Side-chain swaps in a minibinder against an Acinetobacter baumannii DUF551 protein

The target is a DUF551 domain-containing protein from Acinetobacter baumannii.

Target sequence: MDIELERKAFEEAIVETEAYEVMSEFCLGPLDRDENGKYEFNPTNLAFESWLERSKTNVWHSAKDQEPPLDTTVLICWEDAPEVEPEMDYMTCDEDLNHYWANFEKDAPSHWMPLPEPPKN

Starting minibinder, the initial reference: SSSSKKLSAEAKARFRVIEELLGEVIGPEKARERVRRFIEDLGYKPTDLDEEDEDGEELSDEQEANLEGLLPLAKALVELSPEHHRALFSRR

Predicted starting complex, target first:
């Protein structure tokens, strides 16, 4: 996980919210950081730490370290081709119980992650 | 130290709402941990927010301002998704 990449995304998302306007009523610089890199406004620290914690649950798994559940569609990517947008595939097995990627058998992805849950309404 | 102060019932109720919202973002156990640490940093005893309690100290005006900022931030985090985060970053 790249912390500063996540921080940039967090700050870009937060400044677009009504919450940012509310914070600005109580603090002149809700996103200002001290010399140690911590936010001077404590609620911002809690929010950023929560953002980071959520991002850990959406981390790519190395297919070499951990295989996905069989017959379950997941997001896939190739670390040596970062310009390629993530795809969807599933791992399955043949009659000899050899595991393979159904759509990318010859170009196996390096990483996978579970699909996000759909919005609940 | 200052962490010996007890939260008032009113402040506890507000923190329970914040904890519930953050529980939607990071799960109930992590939310509990983060909120308790925030309470401790304010100088209050990190107690179980669901327990009945004796009267505690009310928040100062400065601490109230912090709590007023935290609630809308928690709501904003619930509305922002990992895909929204990814989409903002991967566009163009």

All structures and changes in binding described here are computed predictions, and none has been checked by measurement.

The first design combines p.Leu22Phe and p.Pro82Asn. Leu22, in the binder's first helix, touches target Leu46, while Pro82, in the fourth, rests against target Arg54 and Asn58. Predicted affinity is essentially unchanged, so the reference stays. The binder shifts, Phe22 reaches target Ser50 as well as Leu46, and Asn82 finds no lasting partner. A gain and a loss may cancel, or neither swap may matter much.

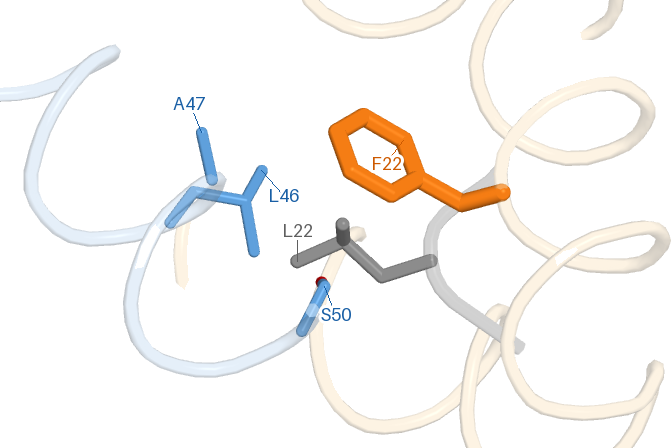
The p.Leu22Phe swap near target Leu46, Ala47 and Ser50, with the old side chain gray, the new one orange and target residues blue. Only one of the repeated predictions is pictured each time, with dashes for its possible hydrogen bonds; a bond that most other predictions lack is treated as absent in the text.

In the binder's second helix, p.Phe38Asp replaces a ring that lies against target Asn42, Pro43 and Leu46. This design is expected to be a much weaker binder and is dropped. No reliable bound arrangement emerges. Aspartate is short, charged and costly to strip of water, so it is probably a poor cover for this largely nonpolar patch.

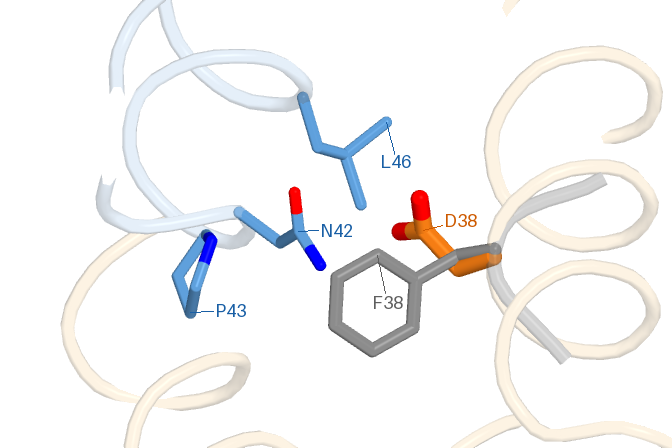
The p.Phe38Asp variant laid onto the reference pose, beside target Asn42, Pro43 and Leu46.

Next come p.Leu80Pro and p.Arg86His together. Leu80, in the binder's third helix, touches target Ala13 and Trp51 and hydrogen-bonds through its backbone to target Arg54. Arg86, in the fourth helix, has no regular target partner. The modelled interaction gets far weaker, and both swaps are discarded. The binder cannot be placed with confidence. Proline lacks a backbone amide hydrogen and distorts helices, making it the likelier cause, although the pair does not isolate it.

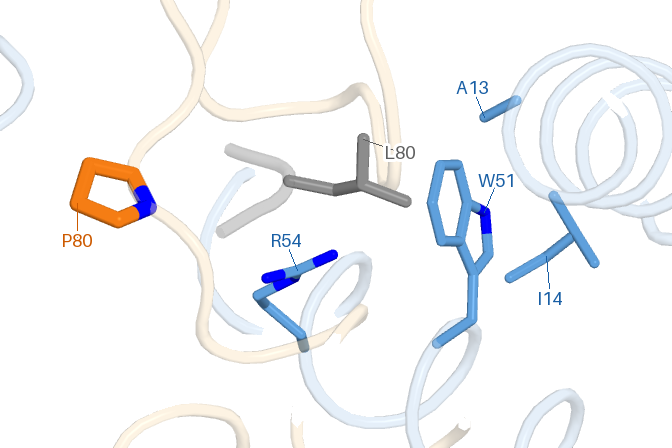
The p.Leu80Pro swap laid onto the reference pose, with target Ala13, Ile14, Trp51 and Arg54.

The swap p.Ile26Tyr changes a first-helix residue that sits against Ser50, Glu53 and Arg54 on a target helix. Predicted affinity is much lower, and isoleucine stays. The prediction settles on no trustworthy complex. A plausible reading is that the space between these helices suits a compact side chain and cannot take a long, rigid ring.

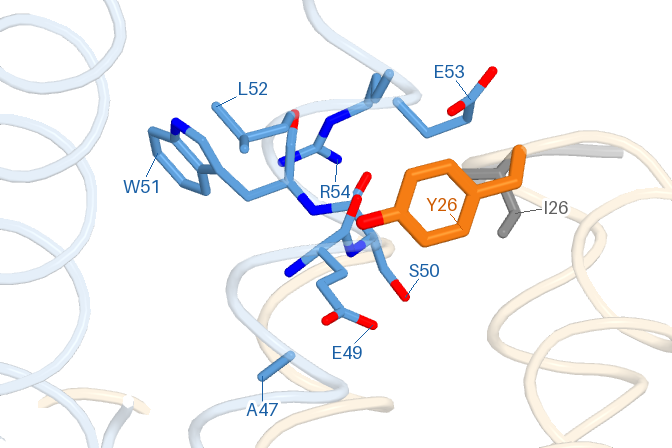
The p.Ile26Tyr variant laid onto the reference pose, near target Ser50, Glu53 and Arg54.

With p.Leu73Ile, the change falls on a third-helix residue surrounded by target Ile14, Ala19, Met23, Pro43 and Ala47. A far weaker binder is expected, so the reference keeps leucine. How the variant would dock is uncertain. Isoleucine has the same size and similar hydrophobicity but branches nearer the backbone, which suggests that this pocket selects for shape as well as nonpolar character.

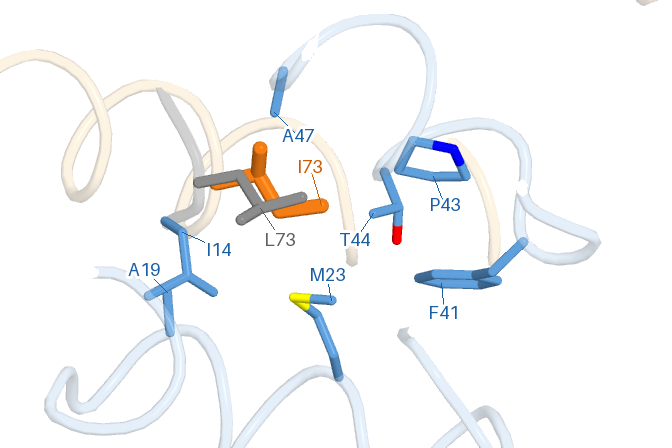
The p.Leu73Ile variant laid onto the reference pose, among target Ile14, Ala19, Met23, Pro43 and Ala47.

Back in the second helix, p.Arg34Tyr replaces an arginine that touches target Leu46 and forms a salt bridge with target Glu53. Predicted affinity is higher, and this design becomes the reference. Tyr34 lies along target Leu46, Glu49, Ser50 and Glu53, hydrogen-bonding to the last. Binder Lys30 loses its own salt bridge to Glu53, while binder His84 bonds to the backbone of target Trp60 and binder His85 meets target Thr57 and Val59. Broader coverage with a polar tip may outweigh the lost charge pairs, though the distant contacts could also contribute.

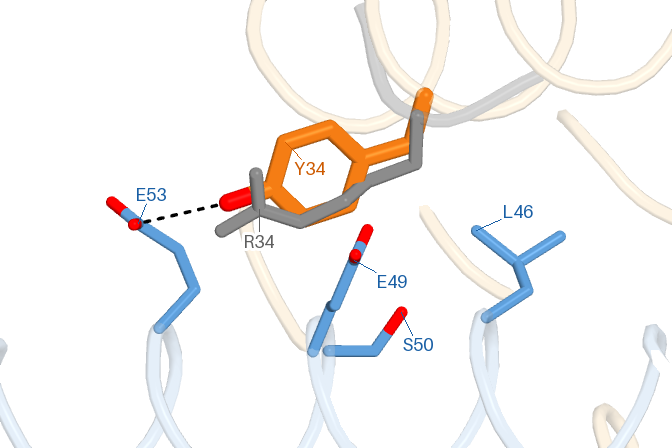
The p.Arg34Tyr swap with target Leu46, Glu49, Ser50 and Glu53.

In the third helix, p.Ala65Ile enlarges a small residue that touches target Phe26. The modelled interaction gets stronger, and the reference now carries Ile65 alongside Tyr34. The isoleucine only grazes target Phe26 and the loop residue Phe41, and binder Pro72 loses touch with target Val22. More nonpolar surface near aromatic rings is chemically reasonable, but such light contacts do not fully explain the gain.

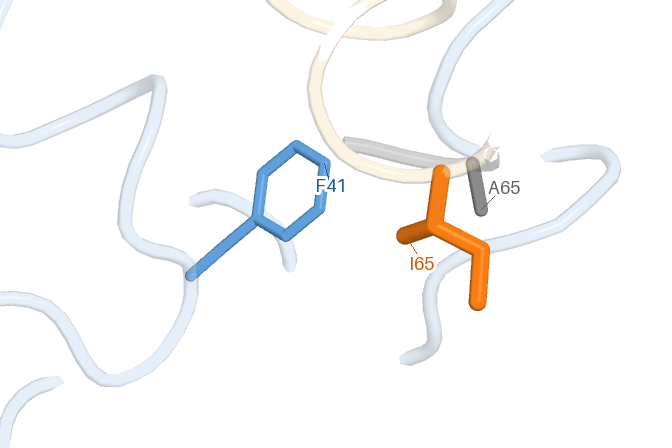
The p.Ala65Ile swap near target Phe41, with the old binder laid onto the new pose.

The following design pairs p.Tyr34Trp with p.Leu77Phe. Tyr34 spans target Leu46, Glu49, Ser50 and Glu53, and Leu77, in the third helix, touches target Ala47. Predicted affinity is lower, and neither swap is kept. Trp34 meets target Leu46 and Ala47 and hydrogen-bonds to Ser50, while Phe77 meets target Ser50, Trp51 and Arg54. The binder moves, and its Leu22, Val25 and Ile26 all lose contacts. Its Lys30 regains the salt bridge, but its Glu33 approaches the like-charged target Glu53. The added bulk may pry the first helix away, with either ring possibly responsible.

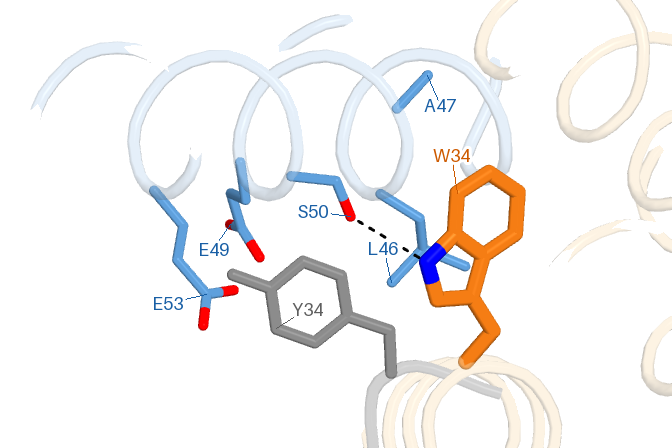
The p.Tyr34Trp swap with target Leu46, Ala47, Glu49, Ser50 and Glu53.

A single swap, p.Leu77Gln, alters the same binder leucine beside target Ala47. The design is expected to be a much weaker binder and is set aside. It yields no dependable model of the complex. Glutamine probably brings an amide into a sheltered spot without suitable hydrogen-bond partners, showing how a residue with little listed contact can still matter.

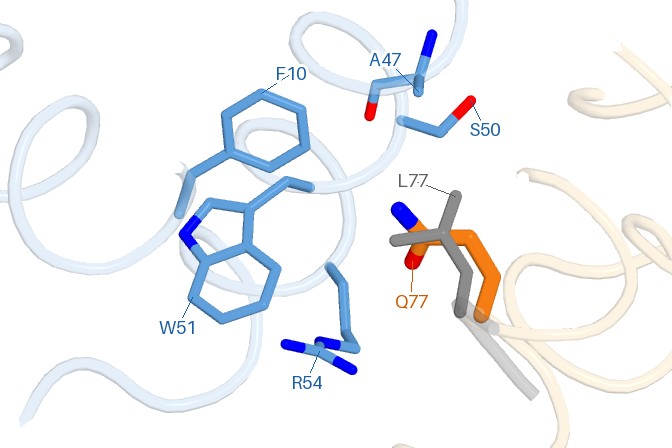
The p.Leu77Gln variant laid onto the reference pose, near target Phe10, Ala47 and Trp51.

The swap p.Tyr34Ile replaces the binder ring that covers target Leu46, Glu49 and Ser50 and bonds to Glu53. The modelled interaction gets much weaker, so tyrosine remains. Ile34 still touches Leu46, Glu49 and Glu53, but the Ser50 contact and the hydrogen bond disappear. Binder Leu22 and Lys30 also lose their target contacts. Hydrophobicity alone seems insufficient on this partly polar surface.

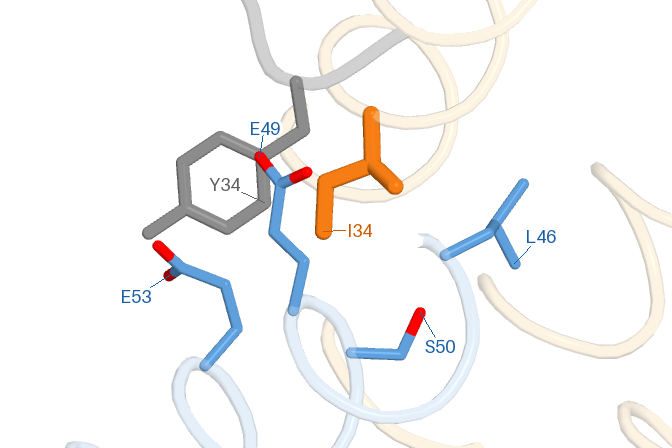
The p.Tyr34Ile swap with target Leu46, Glu49, Ser50 and Glu53.

In the binder's C-terminal tail, p.Arg91Lys changes a residue with no persistent target contact. Predicted affinity hardly moves, and the reference stands. Lys91 is equally unengaged, as might be expected when one positive side chain replaces another away from the interface.

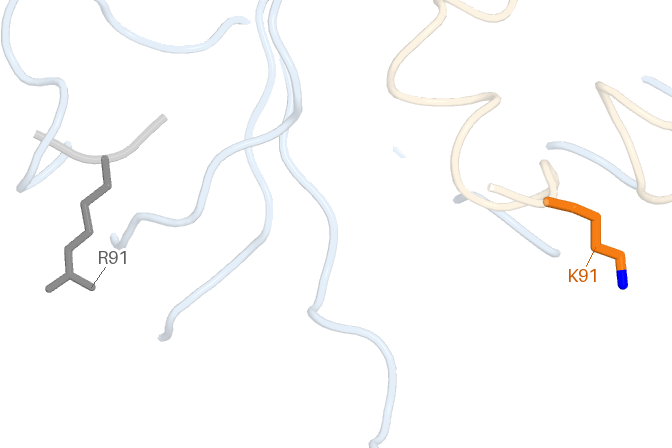
The p.Arg91Lys swap, with the old binder laid onto the new pose and no target residue close enough to draw.

With p.Leu73Lys, the residue replaced is the binder leucine now enclosed by target Ile14, Met23, Pro43 and Ala47. Predicted affinity is far lower, and the swap is rejected. No convincing binding mode is found. Burying a charge among nonpolar groups is probably costly. Together with the isoleucine result, this suggests that the pocket needs both leucine's chemistry and its shape.

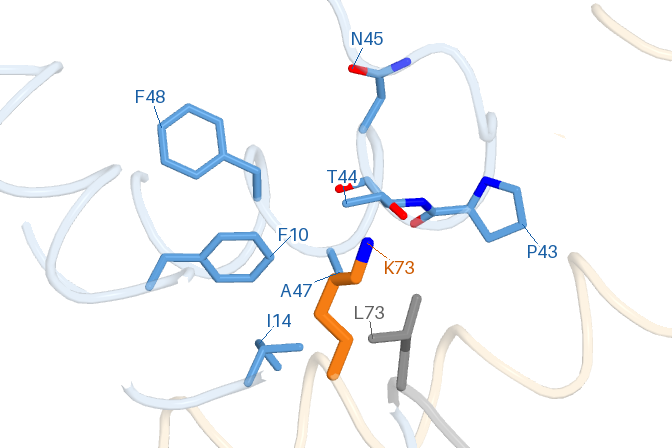
The p.Leu73Lys variant laid onto the reference pose, near target Ile14, Pro43, Thr44 and Ala47.

The swap p.Arg92Glu reverses the charge of the binder's terminal residue, which does not consistently touch the target. The modelled interaction stays about as strong, and arginine is retained. Glu92 also lacks a partner, so the tail's charge seems to matter little.

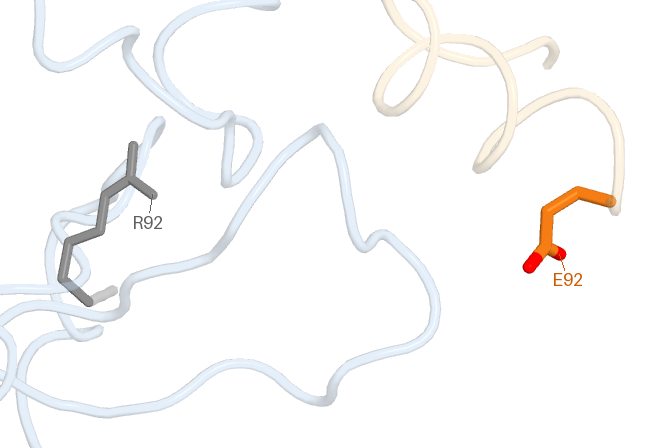
The p.Arg92Glu swap, with the old binder laid onto the new pose and no target residue near enough to show.

Another design joins p.Tyr34Asn and p.Glu68Leu. Tyr34 lies along target Leu46, Glu49, Ser50 and Glu53, while Glu68, in the third helix, touches target Phe26. The expected binding strength is about the same, so the reference holds. Asn34 keeps the Leu46 contact and hydrogen-bonds to target Ser50, and Leu68 remains against Phe26. The new bond may let asparagine serve where isoleucine could not, or Leu68 may offset a loss at position 34.

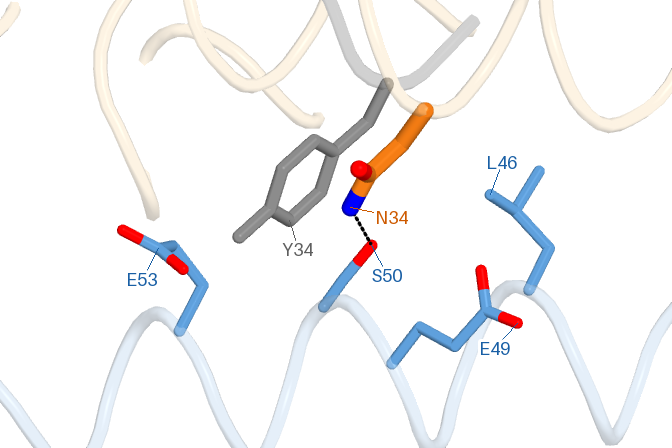
The p.Tyr34Asn swap with target Leu46, Glu49, Ser50 and Glu53.

The swaps p.Glu68Gln and p.Pro72Leu both fall in the third helix, where Glu68 touches target Phe26 and Pro72 touches target Ala19. This design is expected to be a stronger binder and becomes the reference. Gln68 stays against Phe26, while Leu72 spreads over target Ala19, Val22, Met23 and Phe26. As the binder shifts, its Leu73, Ala76 and Glu79 gain contacts with target Thr44, Ile14 and Thr17, respectively. Its Leu22 loosens from target Leu46, and its Tyr34 parts from target Glu53. Leucine plausibly fills a nonpolar patch and regularizes the helix, but removing the charge at position 68 may also help.

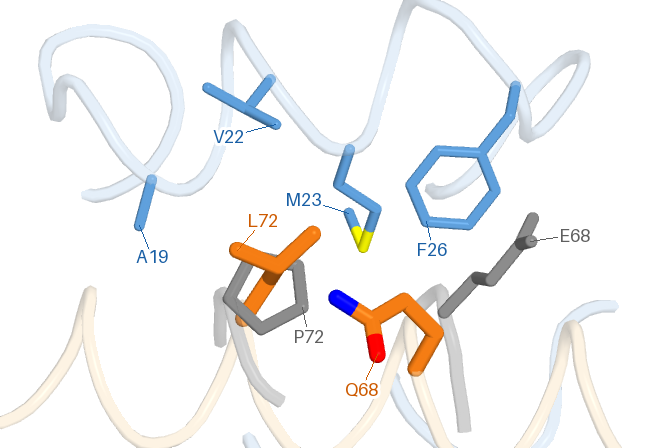
The p.Pro72Leu and p.Glu68Gln swaps with target Ala19, Val22, Met23 and Phe26.

In the first helix, p.Ile26Phe replaces the residue seated against target Ser50, Glu53 and Arg54. The modelled interaction gets far weaker, and the swap is not kept. The binder is displaced, and Phe26 of the binder touches only target Ser50. Since tyrosine also fared badly here, the ring itself is a likelier problem than tyrosine's hydroxyl.

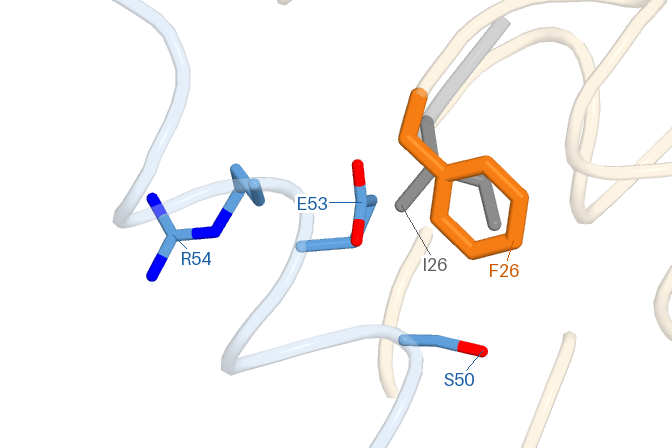
The p.Ile26Phe swap with target Ser50, Glu53 and Arg54.

The next design combines p.Leu77Phe and p.Glu79Trp in the third helix. Leu77 now touches target Ile14 and Ala47. Glu79 rests against target Thr17 and hydrogen-bonds to the backbone of target Glu18 and Ala19. Predicted affinity is much lower, leaving the reference in place. In a shifted complex, Phe77 meets target Ser50 and Trp51 instead, and Trp79 has no stable partner. Lost hydrogen bonds and crowding are both plausible causes. Phe77 has appeared in two designs predicted to be weaker, but never alone.

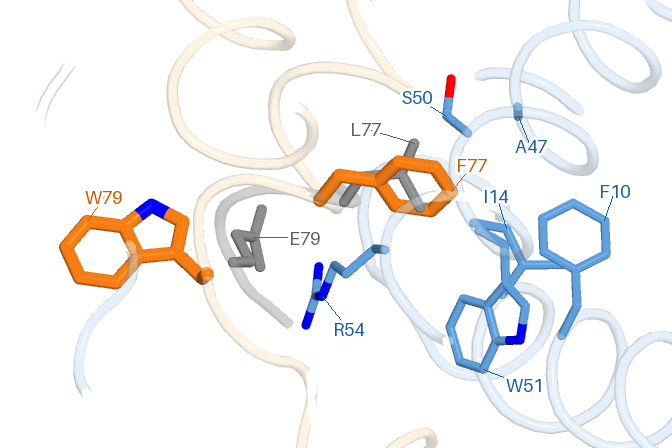
The p.Leu77Phe and p.Glu79Trp design near target Ile14, Ala47, Ser50 and Trp51, with the old binder laid onto the new pose.

The swap p.Leu22Trp enlarges a first-helix residue that now only brushes target Leu46 and Ser50. A weaker binder is expected, and leucine stays. Trp22 lies against target Leu46, Ala47 and Ser50 and hydrogen-bonds to Ser50, but binder Ile26 loses target Arg54. Tryptophan may exceed the room that seemed adequate for phenylalanine, gaining local contacts at a neighbour's expense.

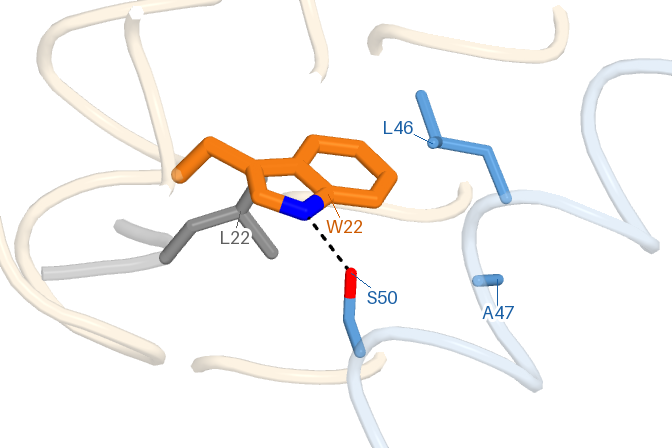
The p.Leu22Trp swap with target Leu46, Ala47 and Ser50.

With p.Leu80Arg, the change affects a third-helix residue that touches target Ala13, Ile14 and Thr17 and bonds through its backbone to target Arg54. Predicted affinity is about level, and the reference is unchanged. Arg80 keeps that bond, still touches Ala13 and Thr17, and adds a hydrogen bond to the Ala13 backbone. Binder Leu77 gains target Phe10 and Trp51, and binder His85 gains target Arg54, while binder Leu73 loses target Ile14. Arginine's long stem probably substitutes for leucine and, unlike proline, leaves the helix intact.

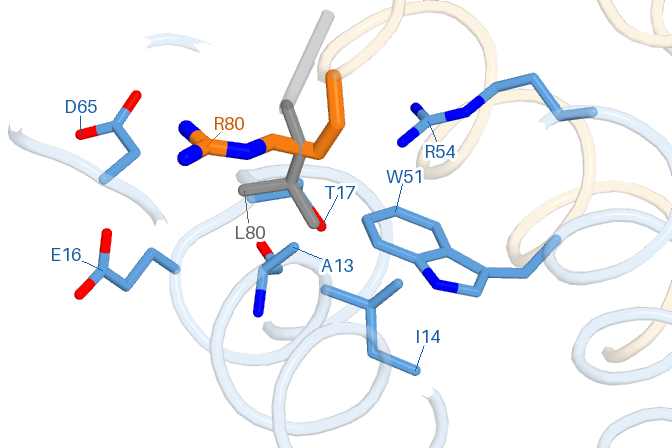
The p.Leu80Arg swap near target Ala13, Ile14, Thr17 and Arg54.

The best design overall carries p.Arg34Tyr, p.Ala65Ile, p.Glu68Gln and p.Pro72Leu. Its predicted affinity is far higher than the starting minibinder's, and its interface is modelled with confidence.

Final sequence: SSSSKKLSAEAKARFRVIEELLGEVIGPEKAREYVRRFIEDLGYKPTDLDEEDEDGEELSDEQEINLQGLLLLAKALVELSPEHHRALFSRR

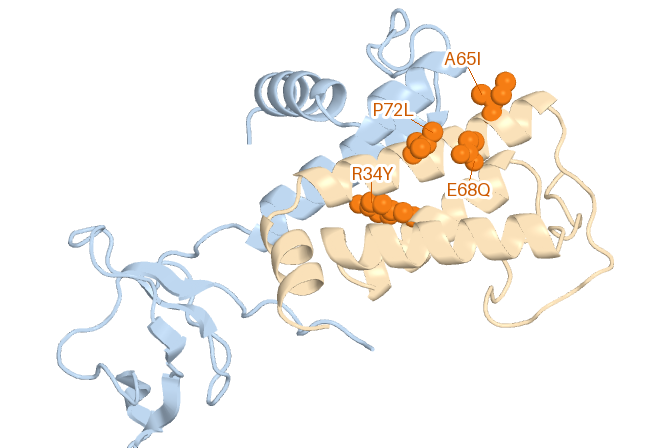
The final complex, with the target pale blue, the binder pale orange and side chains that differ from the start as orange spheres.

The predictions favor a binder whose third helix fits closely into the target's nonpolar surface. They favor leucine at binder position 73, among target Ile14, Met23, Pro43 and Ala47, and at 77, beside target Ile14 and Ala47. They also favor Ile65 near target Phe26 and Phe41, and the pair of Gln68 and Leu72 over the patch formed by target Ala19, Val22, Met23 and Phe26. Binder Glu79 supplies hydrogen bonds to the target backbone, and position 80 accepts leucine or arginine.

Along the target helix bearing Leu46 and Arg54, the predictions favor binder Phe38 against target Pro43 and Leu46, a compact Ile26, and tyrosine at 34, where a side chain with a polar group appears preferable to a purely aliphatic one. They disfavor aspartate at 38, isoleucine or lysine at 73, glutamine at 77, aromatic rings at 26 and tryptophan at 22. Designs containing Phe77, Trp79 or Pro80 also fare poorly, although those swaps were never isolated. The swaps tried in the binder's tail make little predicted difference.